The target is an XkdW family protein from Bacillus, with this sequence: MQIFLYDDDFYYKRPEIVVGPGSMPENSTAVKPKDGLWRAKFIPSLNDWIEGADQEYINGLKKDQFAEKNPVSEQLSALGRQLADEKLARKQAEIANKALGEHLVSLKLELLSIKGGKEIET

The starting design is a 68-residue minibinder: STIKEQREVLLAKMKANLDPIAERLASKRKQLEAATDMTPEDKAMLFAQEDEDDAEQDKNYAIYEALQ

The site is a long helical stretch of the target. Leu76, Leu79 and Leu83 make one end hydrophobic, and Leu100, Leu104, Leu107 and Leu111 do the same at the other. Between them lies a more polar middle, with Glu86, Arg90, Glu94 and Asn97. The binder lays two helices, joined by a loop, along this surface. Every target residue named here is numbered above 70, and lower numbers belong to the binder. All structures and effects on binding come from computer modelling, not from measurement.

Q: The first candidate combines T2S and R7M in the binder's first helix with D42S in its second. How does it compare with the start?

A: It comes out ahead in the prediction, and all three changes are carried forward. Met7 keeps the contacts Arg7 makes with the target's Leu104 and Leu107 and adds Lys108, which also gains a backbone hydrogen bond with binder Leu67. A neutral, hydrophobic side chain plausibly suits two leucines and a lysine better than a positive one does. Position 2 has no lasting contact either way, and Ser42 only grazes the Leu76 that Asp42 rests against. No single change can be given the credit.

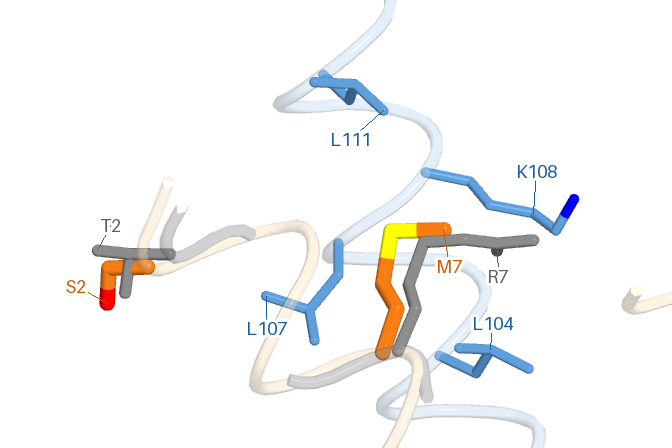
R7M and T2S are shown with the old side chains in gray, the new in orange, and target Leu104, Leu107, Lys108 and Leu111 in blue. Here and below, any dashes link polar atoms that lie close in one sampled model; the text goes by what most predictions agree on, which may be fewer bonds.

Q: What happens when I21E in the first helix joins Q49K and D53Q in the second?

A: The candidate ranks far worse than the best design so far, and cannot be placed reliably on the target. Before the changes, Ile21 lies against the target's Arg90, Asp53 forms a salt bridge with that arginine, and Gln49 touches Leu83. Glutamine cannot supply the negative half of a salt bridge, which is one possible cause, though either new charge could also be responsible.

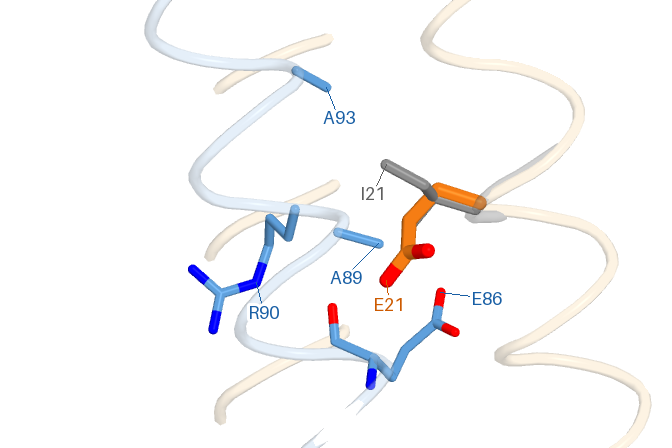
I21E is overlaid on the earlier pose, near target Glu86, Ala89, Arg90 and Ala93.

Q: How do L18S, L46F and E56H fare together?

A: They are predicted to be very damaging, and no dependable complex emerges. In the best design so far, Leu18 brushes the target's Asn97, Leu46 meets Leu79, and Glu56 lies along Arg90, close to the like charge of Glu94. Histidine might ease that repulsion, but it also gives up a negative charge beside the arginine, and phenylalanine may be too bulky at position 46. These effects cannot be separated.

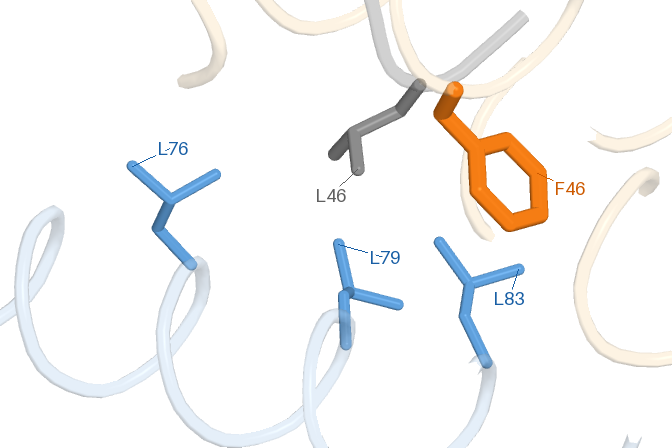
L46F is overlaid on the earlier pose beside target Leu76, Leu79 and Leu83.

Q: M14L exchanges one hydrophobic side chain for another in the first helix. What is the effect?

A: It is predicted to diminish binding sharply. Met14 touches the target's Asn97, Leu100 and Gly101, and makes a backbone hydrogen bond to Asn97. With leucine, the binder's placement becomes uncertain. Glycine leaves a shallow hollow on a helix, and a slender, flexible methionine may reach it where a shorter, branched leucine cannot.

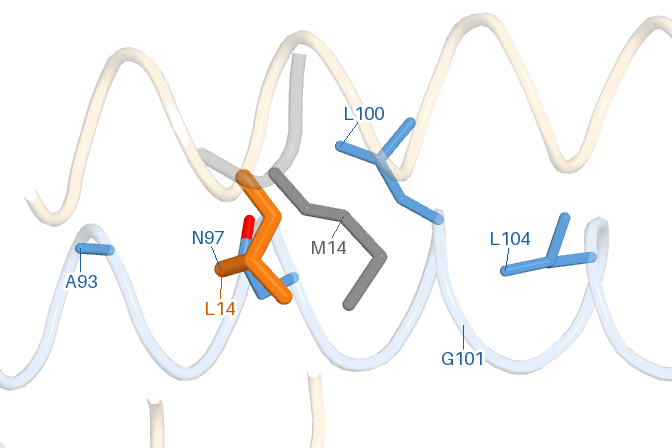
M14L is set on the earlier pose, facing target Asn97, Leu100, Gly101 and Leu104.

Q: One turn further along, where does N17S rank?

A: Far worse, with no trustworthy bound arrangement. The binder's Asn17 hydrogen bonds to the target's Asn97. Serine can form hydrogen bonds too, but it is shorter and probably cannot span the same gap.

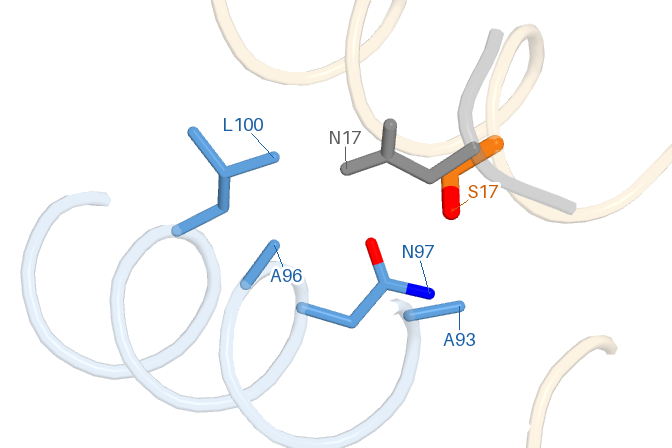
N17S appears with target Ala93, Ala96, Asn97 and Leu100.

Q: What about L18A in the first helix, A35S in the loop and E50D in the second helix?

A: This candidate comes out far behind in the prediction, and its position on the target is unresolved. Leu18 only skims the target's Asn97, while Ala35 and Glu50 have no consistent partner there, so the contacts do not explain the result. The binder's own fold may suffer, since alanine fills less space than leucine and aspartate is a poorer helix former than glutamate.

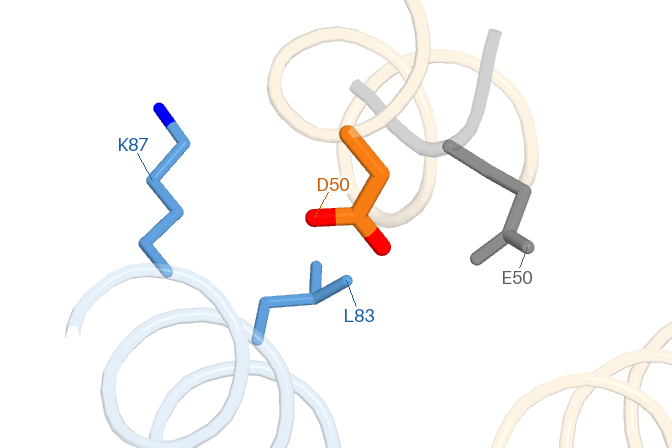
E50D is placed on the earlier pose near target Leu83 and Lys87.

Q: N17D keeps the side chain's shape and turns its amide into an acid. How does it do?

A: It is predicted to be severely damaging, and yields no reliable model of the complex. Asparagine can both donate and accept a hydrogen bond, whereas charged aspartate only accepts. The link to the target's Asn97 may need a donor, or a charge may be costly so near Ala96 and Leu100.

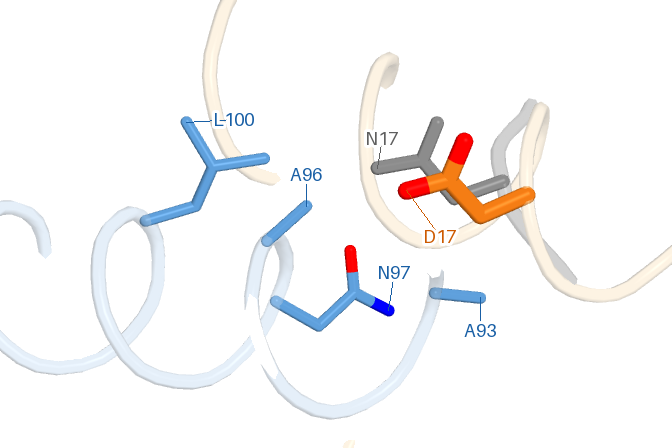
N17D is laid onto the earlier pose among target Ala93, Ala96, Asn97 and Leu100.

Q: How does the first helix respond to an aromatic ring, with I21Y?

A: The candidate ranks worse. Ile21 contacts the target's Arg90, and Tyr21 keeps that contact, adds Ala89 and Ala93, and hydrogen bonds to the Ala89 backbone. These gains do not account for the decline. Perhaps the ring is too large for the helices to settle comfortably together.

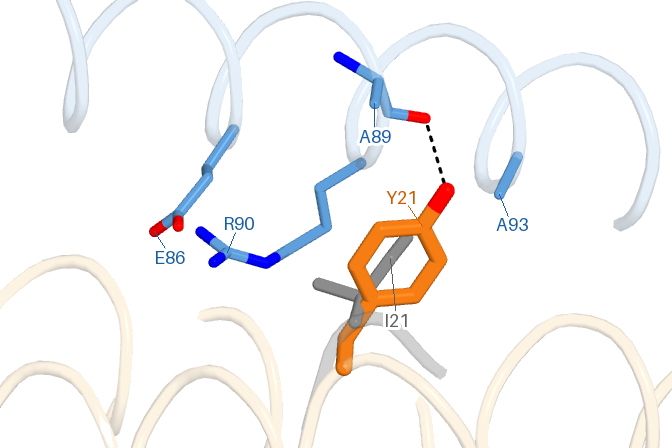
I21Y is shown with target Glu86, Ala89, Arg90 and Ala93, the old binder overlaid on the new pose.

Q: What does E50L do in the second helix?

A: It is predicted to boost binding, and it joins the best design so far. Glu50 has no stable contact with the target, but Leu50 packs against Leu83. Elsewhere, binder Met45 picks up Leu76 and binder Gln57 picks up Arg90. The likely benefit is that leucine covers a hydrophobic spot for which an acidic side chain is a poor partner.

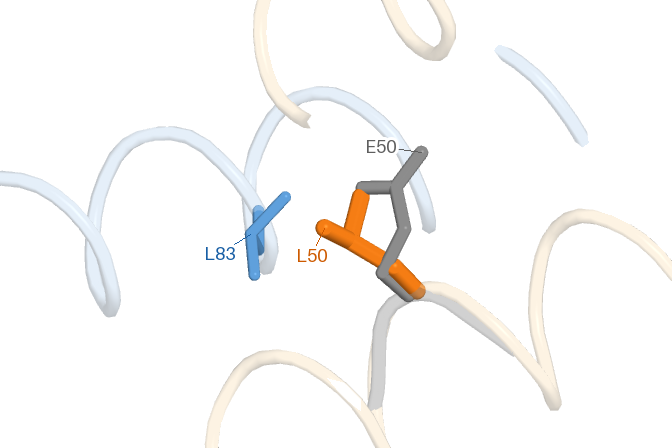
E50L is shown beside target Leu83, the old binder overlaid on the new pose.

Q: I3F, M7F and Q57Y introduce three aromatic side chains. Where does that leave the design?

A: Well behind in the prediction, with a large drop and no credible placement. Beforehand, Ile3 nestles among the target's Leu107, Glu110 and Leu111, Met7 meets Leu104, Leu107 and Lys108, and Gln57 touches Arg90. Rigid rings may crowd spaces that are already filled, though any of the three could be the main cause.

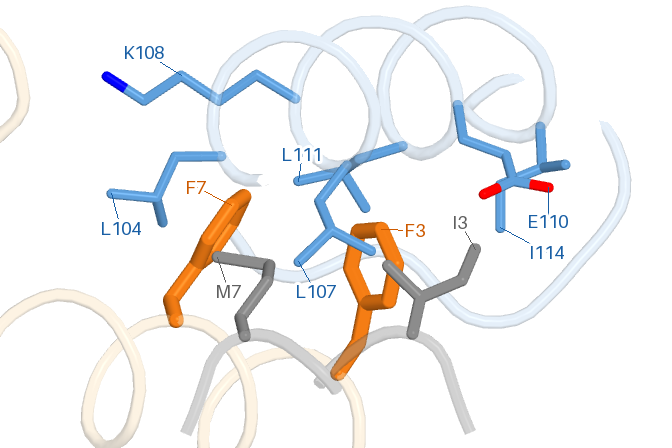
M7F and I3F are drawn with target Leu104, Leu107, Lys108, Glu110 and Leu111.

Q: Near the binder's C-terminus, what follows from L67A?

A: The change is predicted to diminish binding. Ala67 retains the backbone hydrogen bond to the target's Lys108 but no longer reaches Leu104. Binder Met14 also loses Gly101, and binder Met45 loses Leu76. Although Glu56 moves clear of the target's like-charged Glu94, the leucine's hydrophobic cover appears to be worth more.

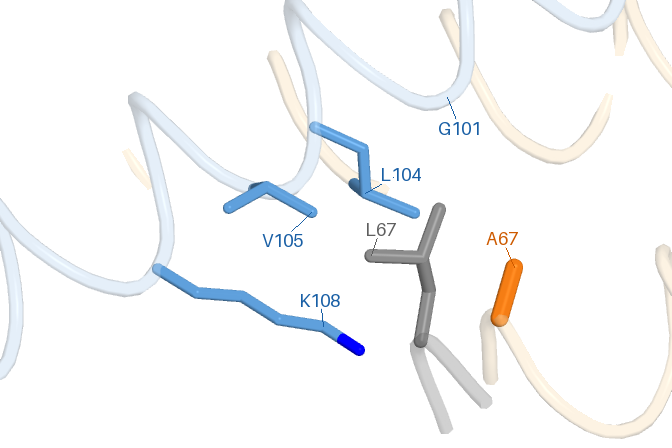
L67A is seen with target Gly101, Leu104, Val105 and Lys108.

Q: Back in the first helix, how does L18Y compare?

A: It ranks worse than the best design so far. Where Leu18 hardly meets the target's Asn97, Tyr18 presses on both Ala93 and Asn97. Binder Asn17 also packs more closely on Asn97, while binder Gln57 loses Arg90. The ring may shift the fit around the middle of the site, but the contacts give no clear reason.

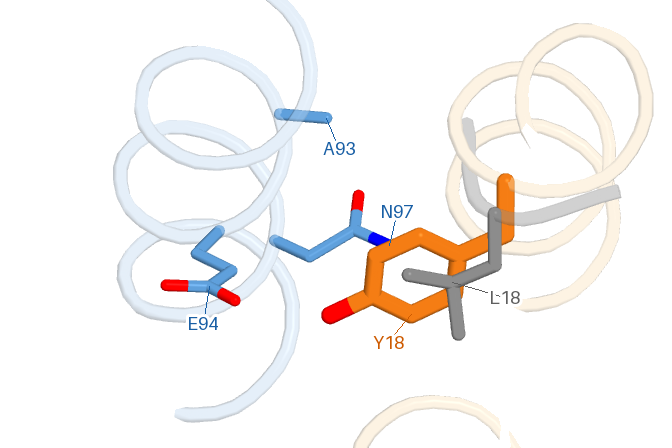
L18Y is drawn with target Ala93, Glu94 and Asn97.

Q: What is the effect of Q49V in the second helix?

A: It is predicted to be tolerated, ranking about the same, and is not kept. Both glutamine and valine touch the target's Leu83. Binder Leu46 gains Leu83 as well, but binder Met38, Met45 and Gln57 lose Gln75, Leu76 and Arg90, respectively. The contacts seem to rearrange without a net benefit.

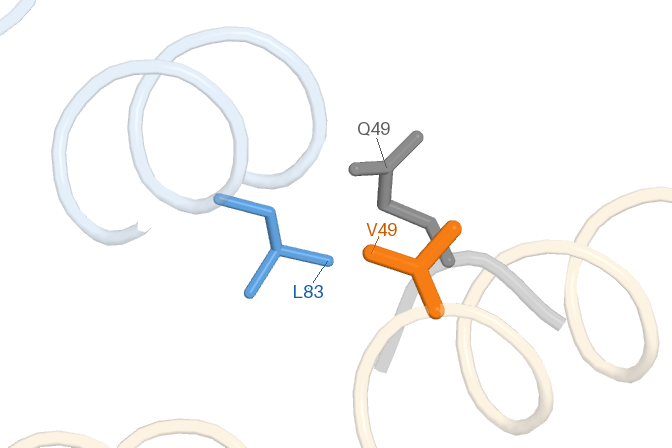
Q49V appears next to target Leu83.

Q: How does a candidate carrying M14Y, S42K and L67S rank?

A: Far worse, and the way it would sit on the target is unclear. The changes remove Met14 from the target's Asn97, Leu100 and Gly101, put a charge where Ser42 now meets Leu76, and take Leu67 away from Leu104. The results for M14L and L67A make positions 14 and 67 reasonable suspects, without clearing Lys42.

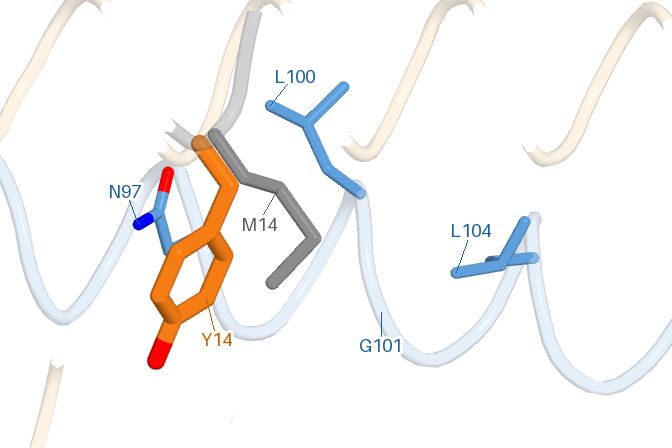
M14Y is set on the earlier pose against target Asn97, Leu100, Gly101 and Leu104.

Q: K13R, N17L and K28N all lie in the first helix. What do they do together?

A: The candidate comes out behind in the prediction. Arg13 touches the target's Leu100 just as Lys13 does. Leu17 trades the hydrogen bond to Asn97 for packing on Ala96 and Asn97. Lys28 lies against Glu86, whereas Asn28 hydrogen bonds to Gln82 and Glu86 and touches Leu83. Nearby packing reshuffles, and binder Arg24 loses its salt bridge with Glu86.

The lost polar links may explain the decline. It is milder than with N17S or N17D, perhaps because leucine's packing partly compensates, although the accompanying changes cloud that comparison.

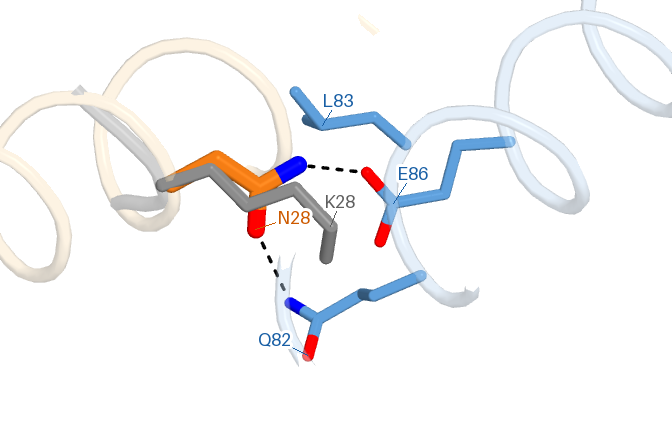
K28N is shown with target Gln82, Leu83 and Glu86.

Q: What happens when A66E adds a negative charge late in the second helix?

A: The ranking hardly moves, so Ala66 stays. Either side chain makes only glancing contact with the target's Lys108. No salt bridge appears, which suggests that opposite charges need more than loose proximity to be useful.

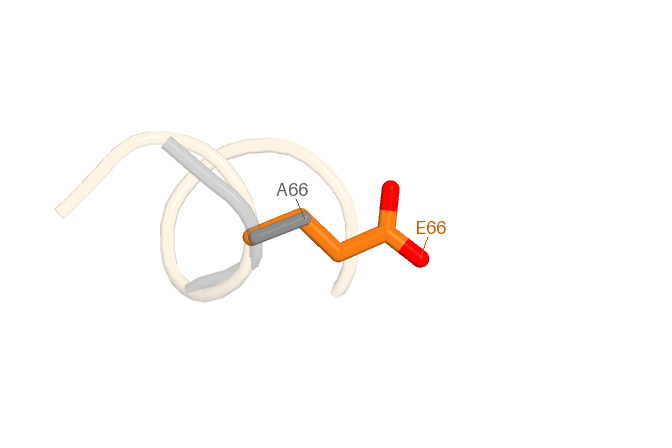
A66E is shown with no target residue close enough to draw.

Q: How does E52Y, midway along the same helix, turn out?

A: It comes out about level in the prediction and is left aside. Glu52 has no persistent target contact, and Tyr52 only just reaches Arg90. Binder Ile21 gains Ala89, binder Leu25 gains Glu86, and binder Glu56 forms a salt bridge with Arg90. Why these additions bring no advantage is not evident from the contacts.

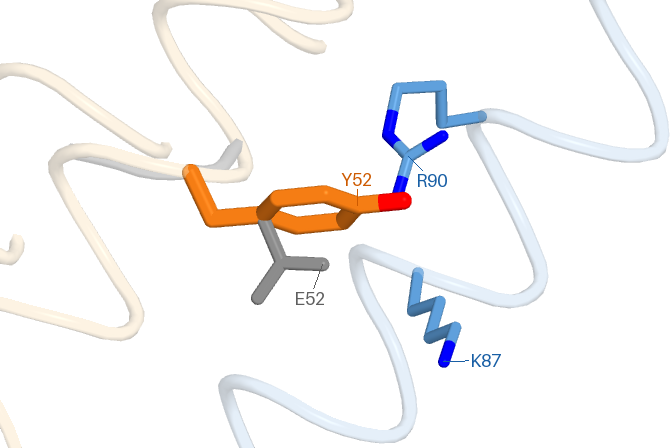
E52Y is drawn near target Lys87 and Arg90.

Q: What does K28I do on its own in the first helix?

A: It is predicted to be advantageous and is carried forward. Lys28 rests on the target's Glu86, while Ile28 packs against Gln82 and Leu83. Binder Ile21, Leu25 and Gln31 gain Ala89, Glu86 and Leu79, respectively, though Met45 loses Leu76. Isoleucine probably helps Leu50 enclose the target's Leu83 in a hydrophobic cluster, a role less suited to lysine or asparagine.

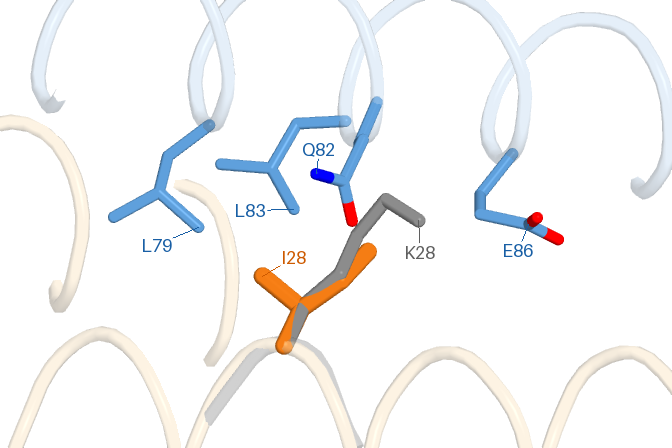
K28I is shown with target Leu79, Gln82, Leu83 and Glu86, the old binder overlaid on the new pose.

Q: In the binder's loop, what comes of T36E?

A: It ranks about the same as the best design so far and is not adopted. Thr36 makes a backbone hydrogen bond to the target's Gln75. Glu36 has no regular contact, and neighbouring Asp37 stops packing on Gln75, so these particular contacts at the edge seem to contribute little.

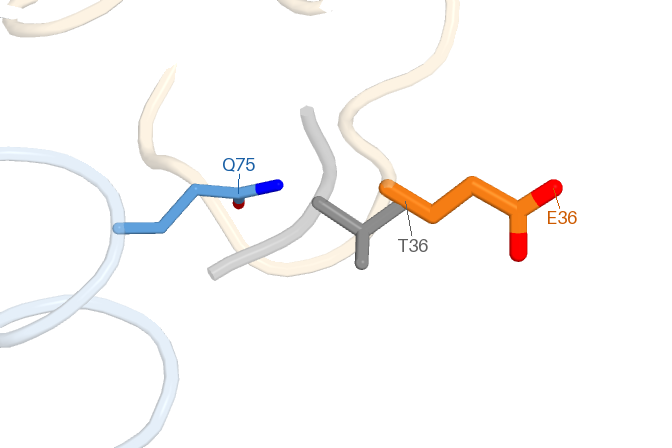
T36E appears beside target Gln75.

The best design overall carries T2S, R7M, K28I, D42S and E50L. It ranks far better than the start, and its interface is predicted with confidence. Its sequence is: SSIKEQMEVLLAKMKANLDPIAERLASIRKQLEAATDMTPESKAMLFAQLDEDDAEQDKNYAIYEALQ

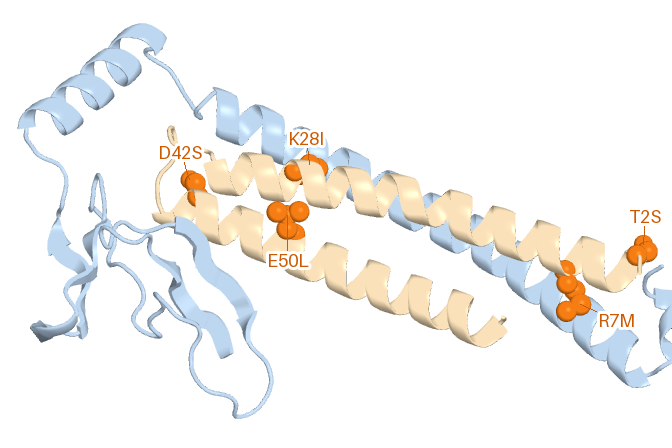
The whole final complex shows the target in pale blue and the binder in pale orange, with side chains that differ from the start as orange spheres.

The predictions favor a binder that covers both leucine-rich ends of this site with hydrophobic, non-aromatic side chains. At one end, binder Ile28 and Leu50 meet the target's Leu83, each supported by a single change, while Leu46 spans Leu76, Leu79 and Leu83. At the other, binder Ile3, Met7, Leu10, Leu11 and Leu67 cover the patch around Leu104, Leu107 and Leu111. Leucine is preferred to alanine at position 67, whereas the support for Met7 comes only from combined changes.

In the middle, the predictions favor a precise match. The binder's flexible Met14 lies over the target's Asn97, Leu100 and Gly101, and the neutral amide of Asn17 hydrogen bonds to Asn97. Even conservative replacements at these two positions are predicted to be very damaging. The salt bridges from binder Arg24 to target Glu86 and from binder Asp53 to target Arg90 also look worth keeping, though neither is tested alone.

The predictions disfavor tyrosine at binder positions 18 and 21, despite the extra contacts it makes, and combinations that put aromatic rings in place of already packed side chains rank far worse. The changes tried at positions 36, 49, 52 and 66 make little difference. Hydrophobic cover for the target's leucines, with the fit around Asn97 left intact, is what the modelling rewards.